# Nanobody variants against a CSD domain-containing protein

The site on this cold-shock domain (CSD) protein mixes charged groups, small polar residues and hydrophobic side chains across strands and loops. A binder must cover the nonpolar surface while replacing the hydrogen bonds that buried polar groups would otherwise make with water.

Target: KYESISFRSERAAEGPTCKGVVKSFCRQKGHGFIHQEDGKKEDIFVHISDIEGEWVPKEGDHVTFKTVTIPPRNEKLQAVHVVITHLKPGVLHERWDSPVPTSPEKYAD

Starting nanobody: ELQLVESGGGLVQAGGSLTVSCAASGRIPSNIIMGWSRQAPGKERELVAGINSFGRTAYADSVKGRFTISRDNAKNTLYLQMNSLKPEDTAMYYCAADTRGDGTRLYLDSIDYWGQGTQVTVSG

Folding the sequences together gives this model.
């Protein structure tokens, strides 16, 4: 019905599937953080383009993901191929194709 | 208001390469999604490639591996590097901007600014 192209990550990612819980996600800022499970202490960054599926993540959603290093220094990791496996009950979730609330600051350069 | 001006089109042999450019000026929102579309004679306009404000790129299946979109934020210039060109790539190439999207997809019918186009003709 309408033509579109998706900005989801196309990077190949190998290695084990990791689990986490969404700590925060801001649609306007285009990123969020995931609290990693299994004793990993540091939160892991996720870019909006690396989230798969139709739902915008909310704090408390359970996710799986892979990790890649962040160029050019490759000293830090980010999450890719992020999939929500369990939507937090009692939270009103948004679909990606719903309008983003806008403010004047979002258009300021 | 946002203005888009394409350049760099021309005639090229099949198998060759060409880069087209799009200069953006005026009011450029920080969340802008930019892209390229094309229209061949007798066909509908189609999306070719896009780049969001976070630097993520996306491509139509017909050009993946051959075309590369990039953006120079200091110059407000969008580029499309086209390699391994085929006669079916012959089209008018249009710079496009969507100023209201959330960065997850570029929709053809949500583009609110278009350039005038630059012709790419692939012979052979």
């Amino acid at each position: 019905k309408y033509e579109s192209i998706s900005f989801r990550s196309e990077r190949a990612a190998e290695g084990p599937t990791c689990k986490g819980v969404v700590k925060s996600f801001c649609r306007q800022k285009g990123h969020g953080f995931i609290h990693q499970e299994d004793g990993k202490k540091e939160d892991i960054f996720v870019h909006i383009s690396d989230i798969e599926g139709e739902w915008v993540p909310k704090e408390g959603d359970h996710v799986t993901f892979k990790t890649v290093t962040i160029p050019p220094r490759n000293e830090k990791l980010q999450a890719v191929h992020v999939v929500i496996t369990h939507l937090k009950p009692g939270v009103l979730h948004e679909r990606w194709d719903s309008p983003v609330p806008t403010s004047p600051e979002k258009y300021a350069d | 208001e946002l203005q888009l001006v394409e350049s760099g089109g021309g005639l090229v042999q099949a198998g060759g390469s060409l880069t087209v450019s799009c200069a953006a000026s005026g009011r450029i929102p920080s969340n802008i999604i930019m892209g390229w579309s094309r229209q061949a004679p007798g066909k509908e306009r189609e999306l070719v490639a896009g780049i969001n404000s976070f630097g993520r790129t996306a491509y139509a299946d017909s050009v993946k591996g051959r075309f590369t979109i990039s953006r120079d934020n200091a110059k407000n210039t969008l580029y499309l590097q086209m390699n391994s060109l085929k006669p079916e790539d012959t089209a008018m190439y249009y710079c496009a901007a969507d100023t209201r999207g959330d960065g997850t997809r570029l929709y053809l019918d949500s583009i609110d600014y278009w350039g005038q186009g630059t012709q790419v003709t692939v012979s052979g």

All structures and binding outcomes here come from computation, not measurement. Numbering is sequential along each chain and follows no antibody scheme. Each design mutates the binder and is compared with the template, the best design so far.

## 1. D102Y + T104R

Asp102 and Thr104 lie in CDR3, with no assignable contacts because the starting nanobody cannot be placed reliably. D102Y + T104R is expected to improve binding and becomes the template. Arg104 pairs backbones with target Phe7, rests against Ile48 and Trp96, and hydrogen-bonds to the backbone of Ile51 and Gly53. Tyr102 only grazes the target, so arginine looks the likelier contributor, although neither mutation is tested alone.

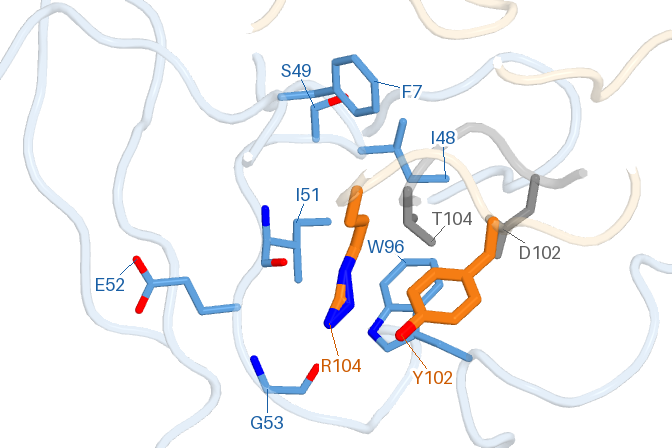
D102Y + T104R near target Phe7, Ile51, Gly53 and Trp96, with old side chains gray, new ones orange and target residues blue. Here and below, any dashes link polar atoms that lie close in one sampled model; the text goes by what most predictions agree on, which may be fewer bonds.

## 2. N52M + F54G

In CDR2, Asn52 touches target Phe7 and hydrogen-bonds to Ser49, while Phe54 lies against Gly30, His47 and Ile48. If N52M + F54G is introduced, the predicted verdict is severe impairment. No reliable complex emerges, plausibly because a hydrogen bond and an aromatic surface vanish together.

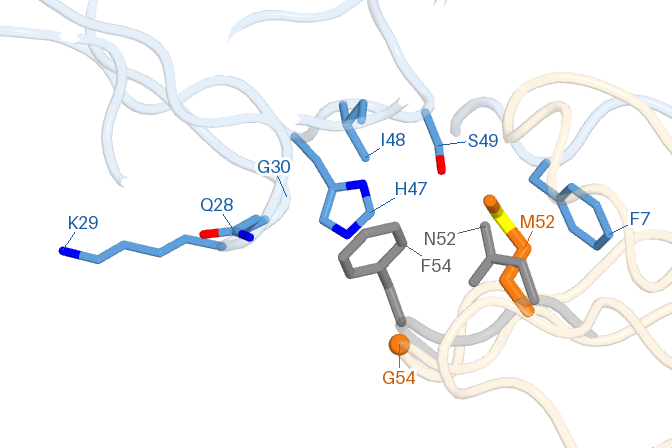
N52M + F54G overlaid on the template's pose, near target Phe7, His47 and Ser49.

## 3. R100N + L106Y

In CDR3, Arg100 has no persistent target contact, while Leu106 pairs backbones with target Ile5 and packs against Ile5 and Phe7. As modeled, R100N + L106Y appears to leave binding about the same, and the template stays. Tyr106 repeats leucine's contacts, suggesting room for a ring.

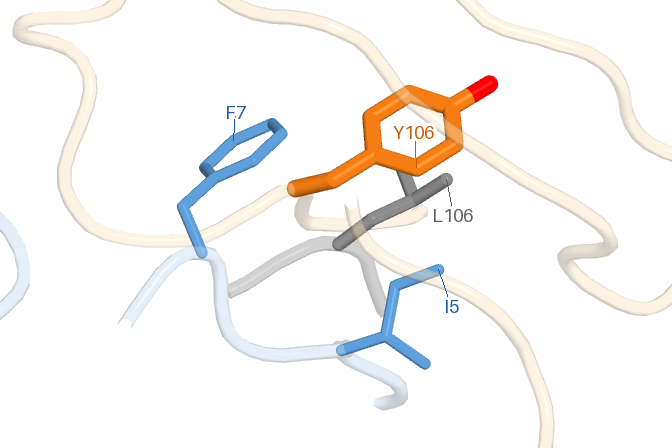
L106Y beside target Ile5 and Phe7.

## 4. R105Y

CDR3 Arg105 hydrogen-bonds to target Ser4 and lies along Ile5 and Ser6. R105Y is expected to weaken binding greatly. The variant has no dependable placement, so the contacts cannot show why this template rejects tyrosine.

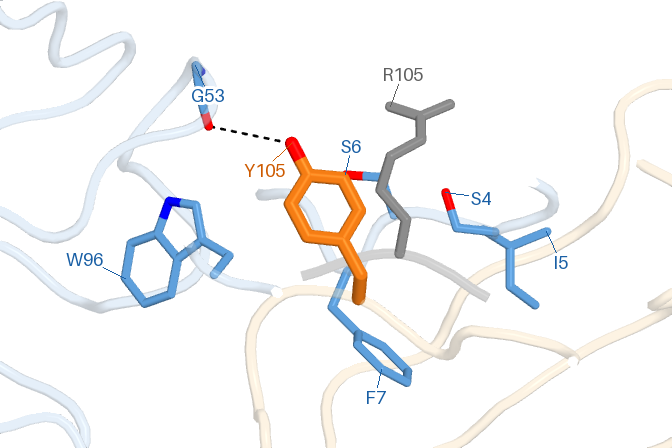
R105Y near target Ser4, Ile5 and Ser6.

## 5. N52Y + R56Q

Asn52 bonds to target Ser49. Its CDR2 neighbor Arg56 forms a salt bridge with target Asp50, hydrogen-bonds to the Phe7 backbone and touches Phe7, His47 and Ser49. With N52Y + R56Q, the predicted verdict is impairment. The binding geometry becomes uncertain: glutamine cannot form the salt bridge, and tyrosine may crowd the site.

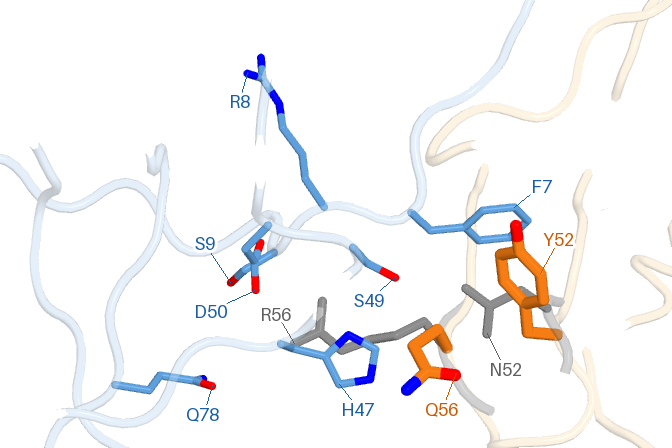
N52Y + R56Q overlaid on the template's pose, near target Phe7, Ser49 and Asp50.

## 6. R56G + G103Y

Arg56 pairs with target Asp50, and the backbone of CDR3 Gly103 hydrogen-bonds to target Ser49. In the model, R56G + G103Y appears to impair binding severely. No convincing arrangement remains, which could reflect the lost charge pair, bulk where the loop needs glycine, or both.

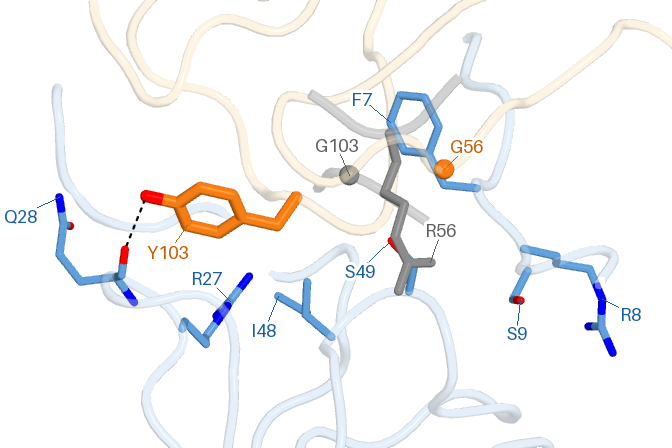
R56G + G103Y near target Phe7, Ile48 and Ser49.

## 7. R56G + R104Y

Arg56 engages target Asp50, while Arg104 reaches the target backbone at Ile51 and Gly53. R56G + R104Y is expected to weaken binding greatly. The nanobody cannot be placed reliably, probably because two loops each lose a positively charged hydrogen-bond donor.

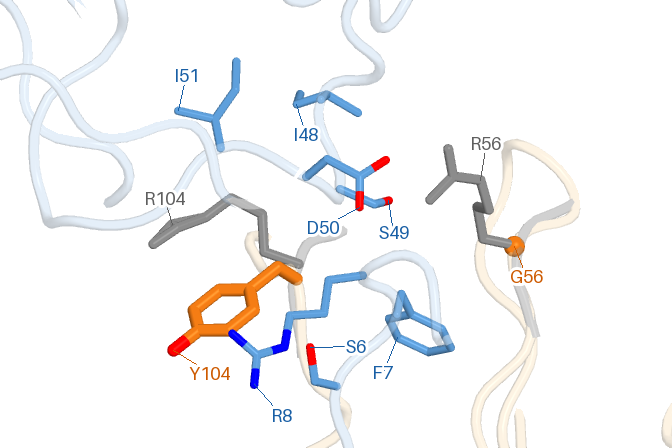
R56G + R104Y overlaid on the template's pose, near target Phe7, Asp50 and Ile51.

## 8. R100N + Y102D

Arg100 lacks a lasting partner, and Tyr102 only brushes target Ile48 and Trp96. If R100N + Y102D is introduced, the predicted verdict is improvement, and both mutations enter the template. The restored Asp102 packs against target Trp96, while Asn100 stays unengaged. A better fit or a less positive CDR3 may explain the gain.

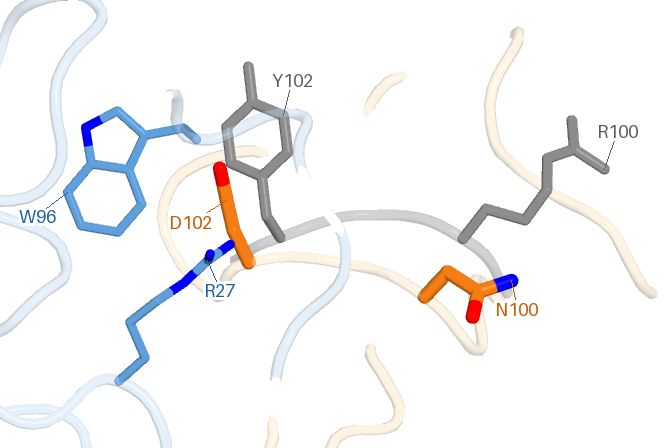
R100N + Y102D near target Arg27 and Trp96.

## 9. R104Y + D109S

Arg104 bonds to target Phe7, Ile51 and Gly53, whereas CDR3 Asp109 scarcely reaches target Lys1 and Tyr2. Modeled together, R104Y + D109S appears to impair binding severely. No trustworthy complex results. Arginine's larger network makes its loss the likelier cause, though D109S may contribute.

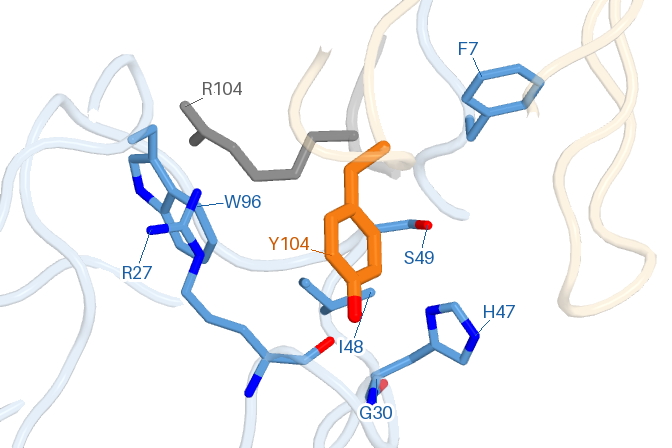
R104Y overlaid on the template's pose, near target Phe7, Ile48 and Trp96.

## 10. D98P + N100D

Neither Asp98 nor Asn100 in CDR3 touches the target consistently. D98P + N100D is expected to weaken binding. The replacements are equally unengaged, so contacts do not explain the result; proline or the relocated charge may alter the loop's shape.

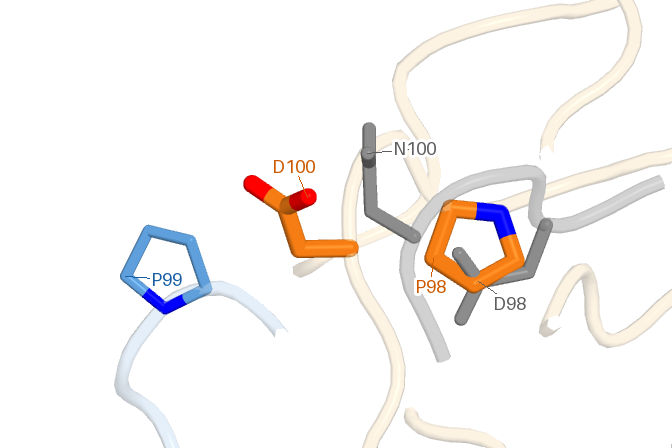
D98P + N100D with target Pro99.

## 11. D102Y + R104Y

Asp102 and Arg104 both rest on target Trp96, and Arg104 also bonds to the target backbone. With D102Y + R104Y, the predicted verdict is impairment. Tyr102 still touches Trp96. Tyr104 keeps the pairing with target Phe7, adds a backbone bond to Ser6 and lies against Ser49, Glu52 and Gly53. It loses the hydrogen bonds to Ile51 and Gly53, which packing may not replace.

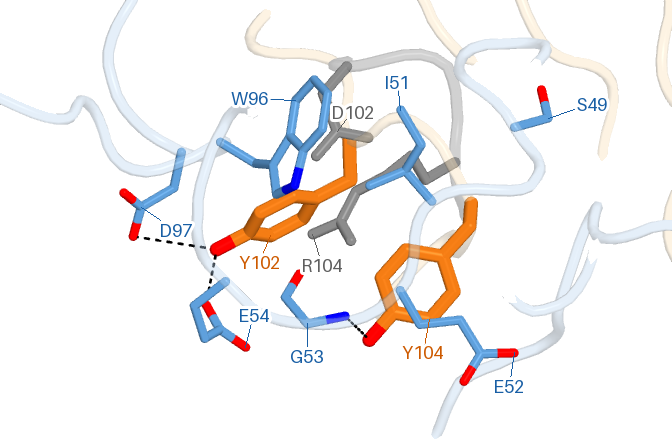
D102Y + R104Y near target Ser49, Glu52, Gly53 and Trp96.

## 12. R105Y

Arg105 still bonds to target Ser4 and touches Ile5 and Ser6, now in a template carrying Asn100 and Asp102. As modeled here, R105Y appears to enhance binding and is carried forward. Tyr105 packs only against target Ser6, so contacts do not explain the gain. The contrast with design 4 suggests that binder positions 100 and 102 influence how CDR3 accommodates the ring.

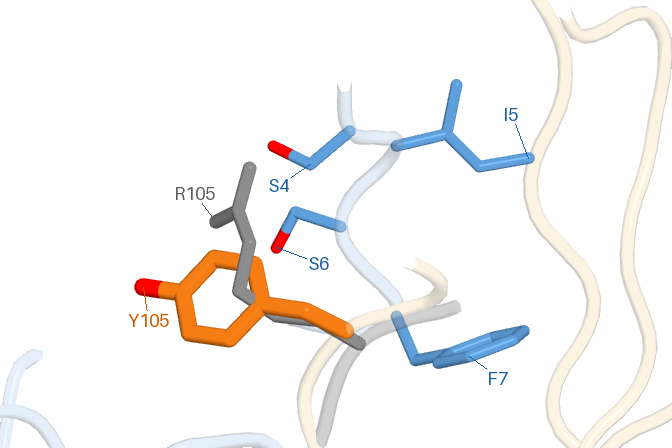
R105Y beside target Ser4, Ile5, Ser6 and Phe7.

## 13. Y105R + L106F

Tyr105 rests on target Ser6, and Leu106 on Ile5 and Phe7. Y105R + L106F is expected to weaken binding. Arg105 regains its bond to target Ser4, and Phe106 keeps leucine's contacts. Given design 12, losing tyrosine is the probable cause.

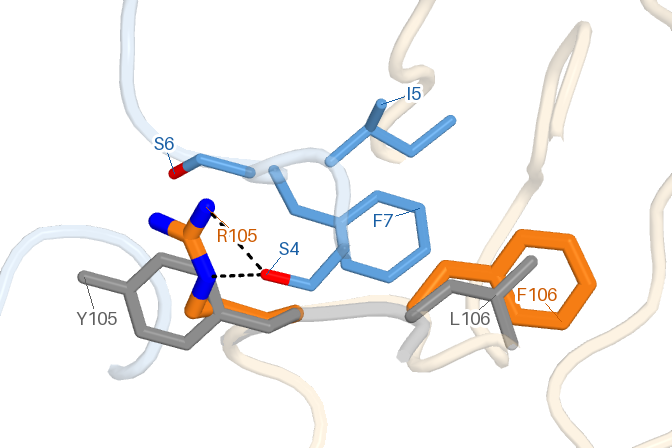
Y105R + L106F along target Ser4 to Phe7.

## 14. T57V + Y107F

CDR2 Thr57 grazes target Phe7, and CDR3 Tyr107 lies against target Ser4. If T57V + Y107F is introduced, the predicted verdict is severe impairment. Val57 remains peripheral, Phe107 adds target Trp96 and Asp97, and CDR1 meets the target's C-terminal tail. However, Asn52 and Arg56 lose their hydrogen bonds to target Ser49 and Phe7. Removing the two hydroxyls seems to shift the binder at CDR2's expense.

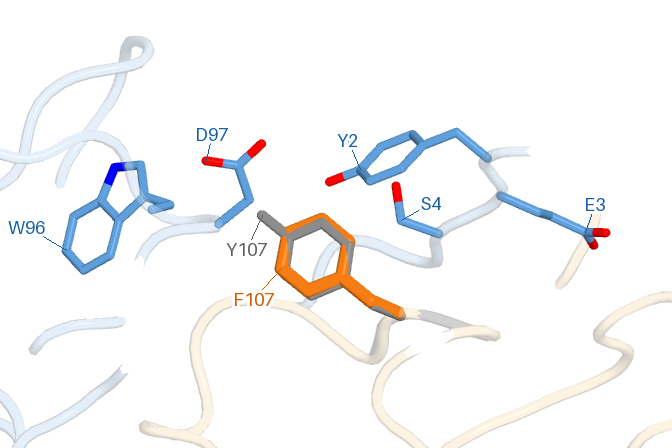
Y107F near target Ser4, Trp96 and Asp97, with the template overlaid on the new pose.

## 15. F54S

Phe54 covers target Lys29, Gly30, His47 and Ile48. In the model, F54S appears to impair binding severely. Ser54 reaches only His47, and a new contact between binder Arg27 and target Tyr107 does not compensate. Serine is probably too small and polar for this patch.

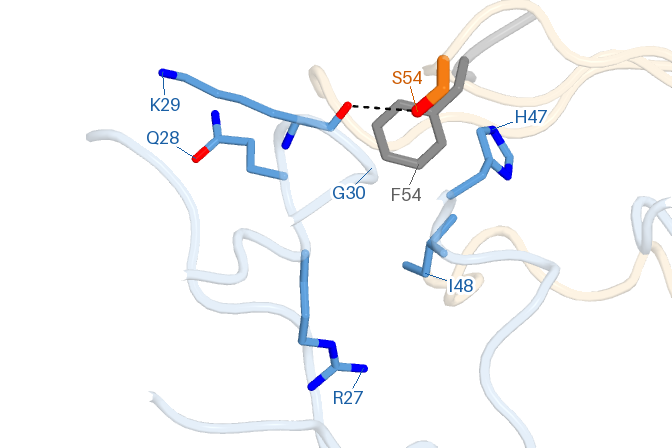
F54S near target Lys29, Gly30, His47 and Ile48.

## 16. L106F + L108S

In CDR3, Leu106 and Leu108 pair backbones with target Ile5 and Glu3, respectively, and pack against them. L106F + L108S is expected to improve binding and becomes the template. Both pairings persist, Ser108 adds hydrogen bonds to the backbone of target Lys1 and Glu3, and binder Ala58 meets target Ser6. A hydroxyl plausibly suits this polar terminus, though the ring at 106 may also help.

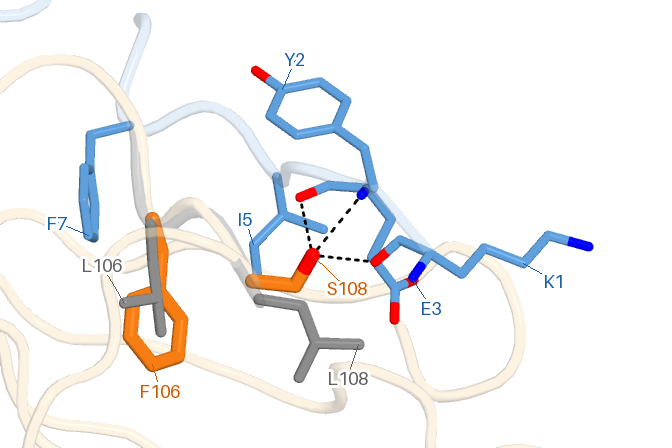
L106F + L108S near target Lys1, Glu3, Ile5 and Phe7.

## 17. Y105R + F106L

Tyr105 touches target Ser4 and Ser6, while Phe106 touches Ile5 and Phe7. With Y105R + F106L, the predicted verdict is impairment. Arg105 bonds to target Ser4 and Leu106 keeps the same partners, but binder Ala58 leaves target Ser6. The two rings may cover this strand more snugly.

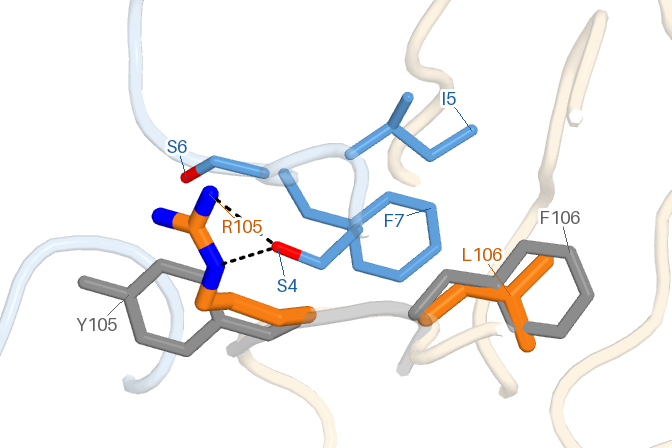
Y105R + F106L along target Ser4 to Phe7.

## 18. Y107F + S108D

Tyr107 rests on target Tyr2 and Ser4, and Ser108 bonds to the backbone of target Lys1 and Glu3. As modeled, Y107F + S108D appears to impair binding severely. Phe107 loses Tyr2. Asp108 keeps the backbone pairing but loses serine's extra bonds and sits near the like-charged target Glu3. Repulsion is a likely factor, although Y107F also accompanies the loss in design 14.

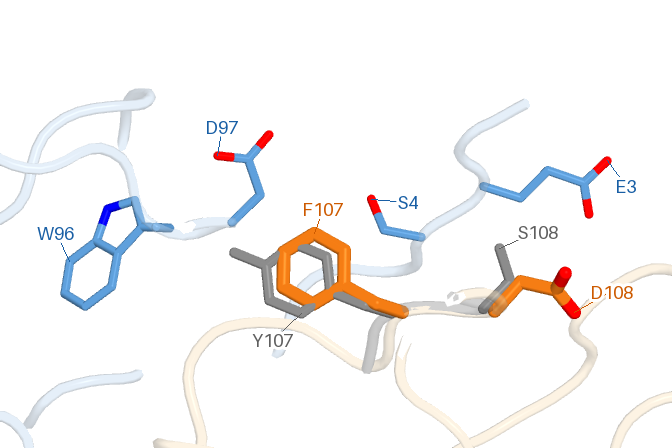
Y107F + S108D near target Glu3, Ser4 and Trp96, with the template overlaid on the new pose.

## The selected design and its interface

Design 16 ranks highest, with predicted binding far better than the start. It carries R100N + T104R + R105Y + L106F + L108S, and its interface is modeled with confidence.

Sequence: ELQLVESGGGLVQAGGSLTVSCAASGRIPSNIIMGWSRQAPGKERELVAGINSFGRTAYADSVKGRFTISRDNAKNTLYLQMNSLKPEDTAMYYCAADTNGDGRYFYSDSIDYWGQGTQVTVSG

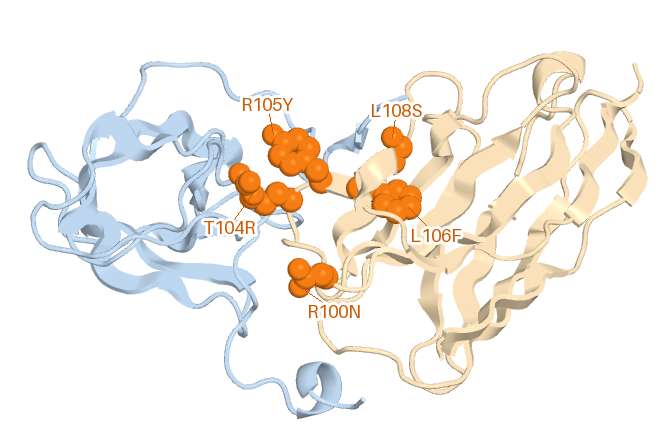
The final complex, with the target pale blue, the binder pale orange and side chains that differ from the start as orange spheres.

The predictions favor a CDR3 that runs along the target's N-terminal segment, pairing the backbones of binder positions 104, 106 and 108 with target Phe7, Ile5 and Glu3. The preferred side chains are arginine at 104, donating hydrogen bonds to the target backbone, aromatic rings at 105 to 107, and a small, neutral hydroxyl residue at 108. Tyr105 is favored with Asn100 and Asp102, but not with Arg100 and Tyr102.

In CDR2, they favor Phe54 over the target's Gly30, His47 and Ile48 patch, Arg56 opposite target Asp50, and Asn52 bonding to target Ser49. Of these three, only Phe54 is tested alone.

They disfavor shrinking Phe54 and, on the evidence of paired mutations, replacing Arg56 or Arg104, enlarging Gly103, introducing proline at 98, removing the hydroxyl of binder Tyr107, or placing negative charge beside target Glu3.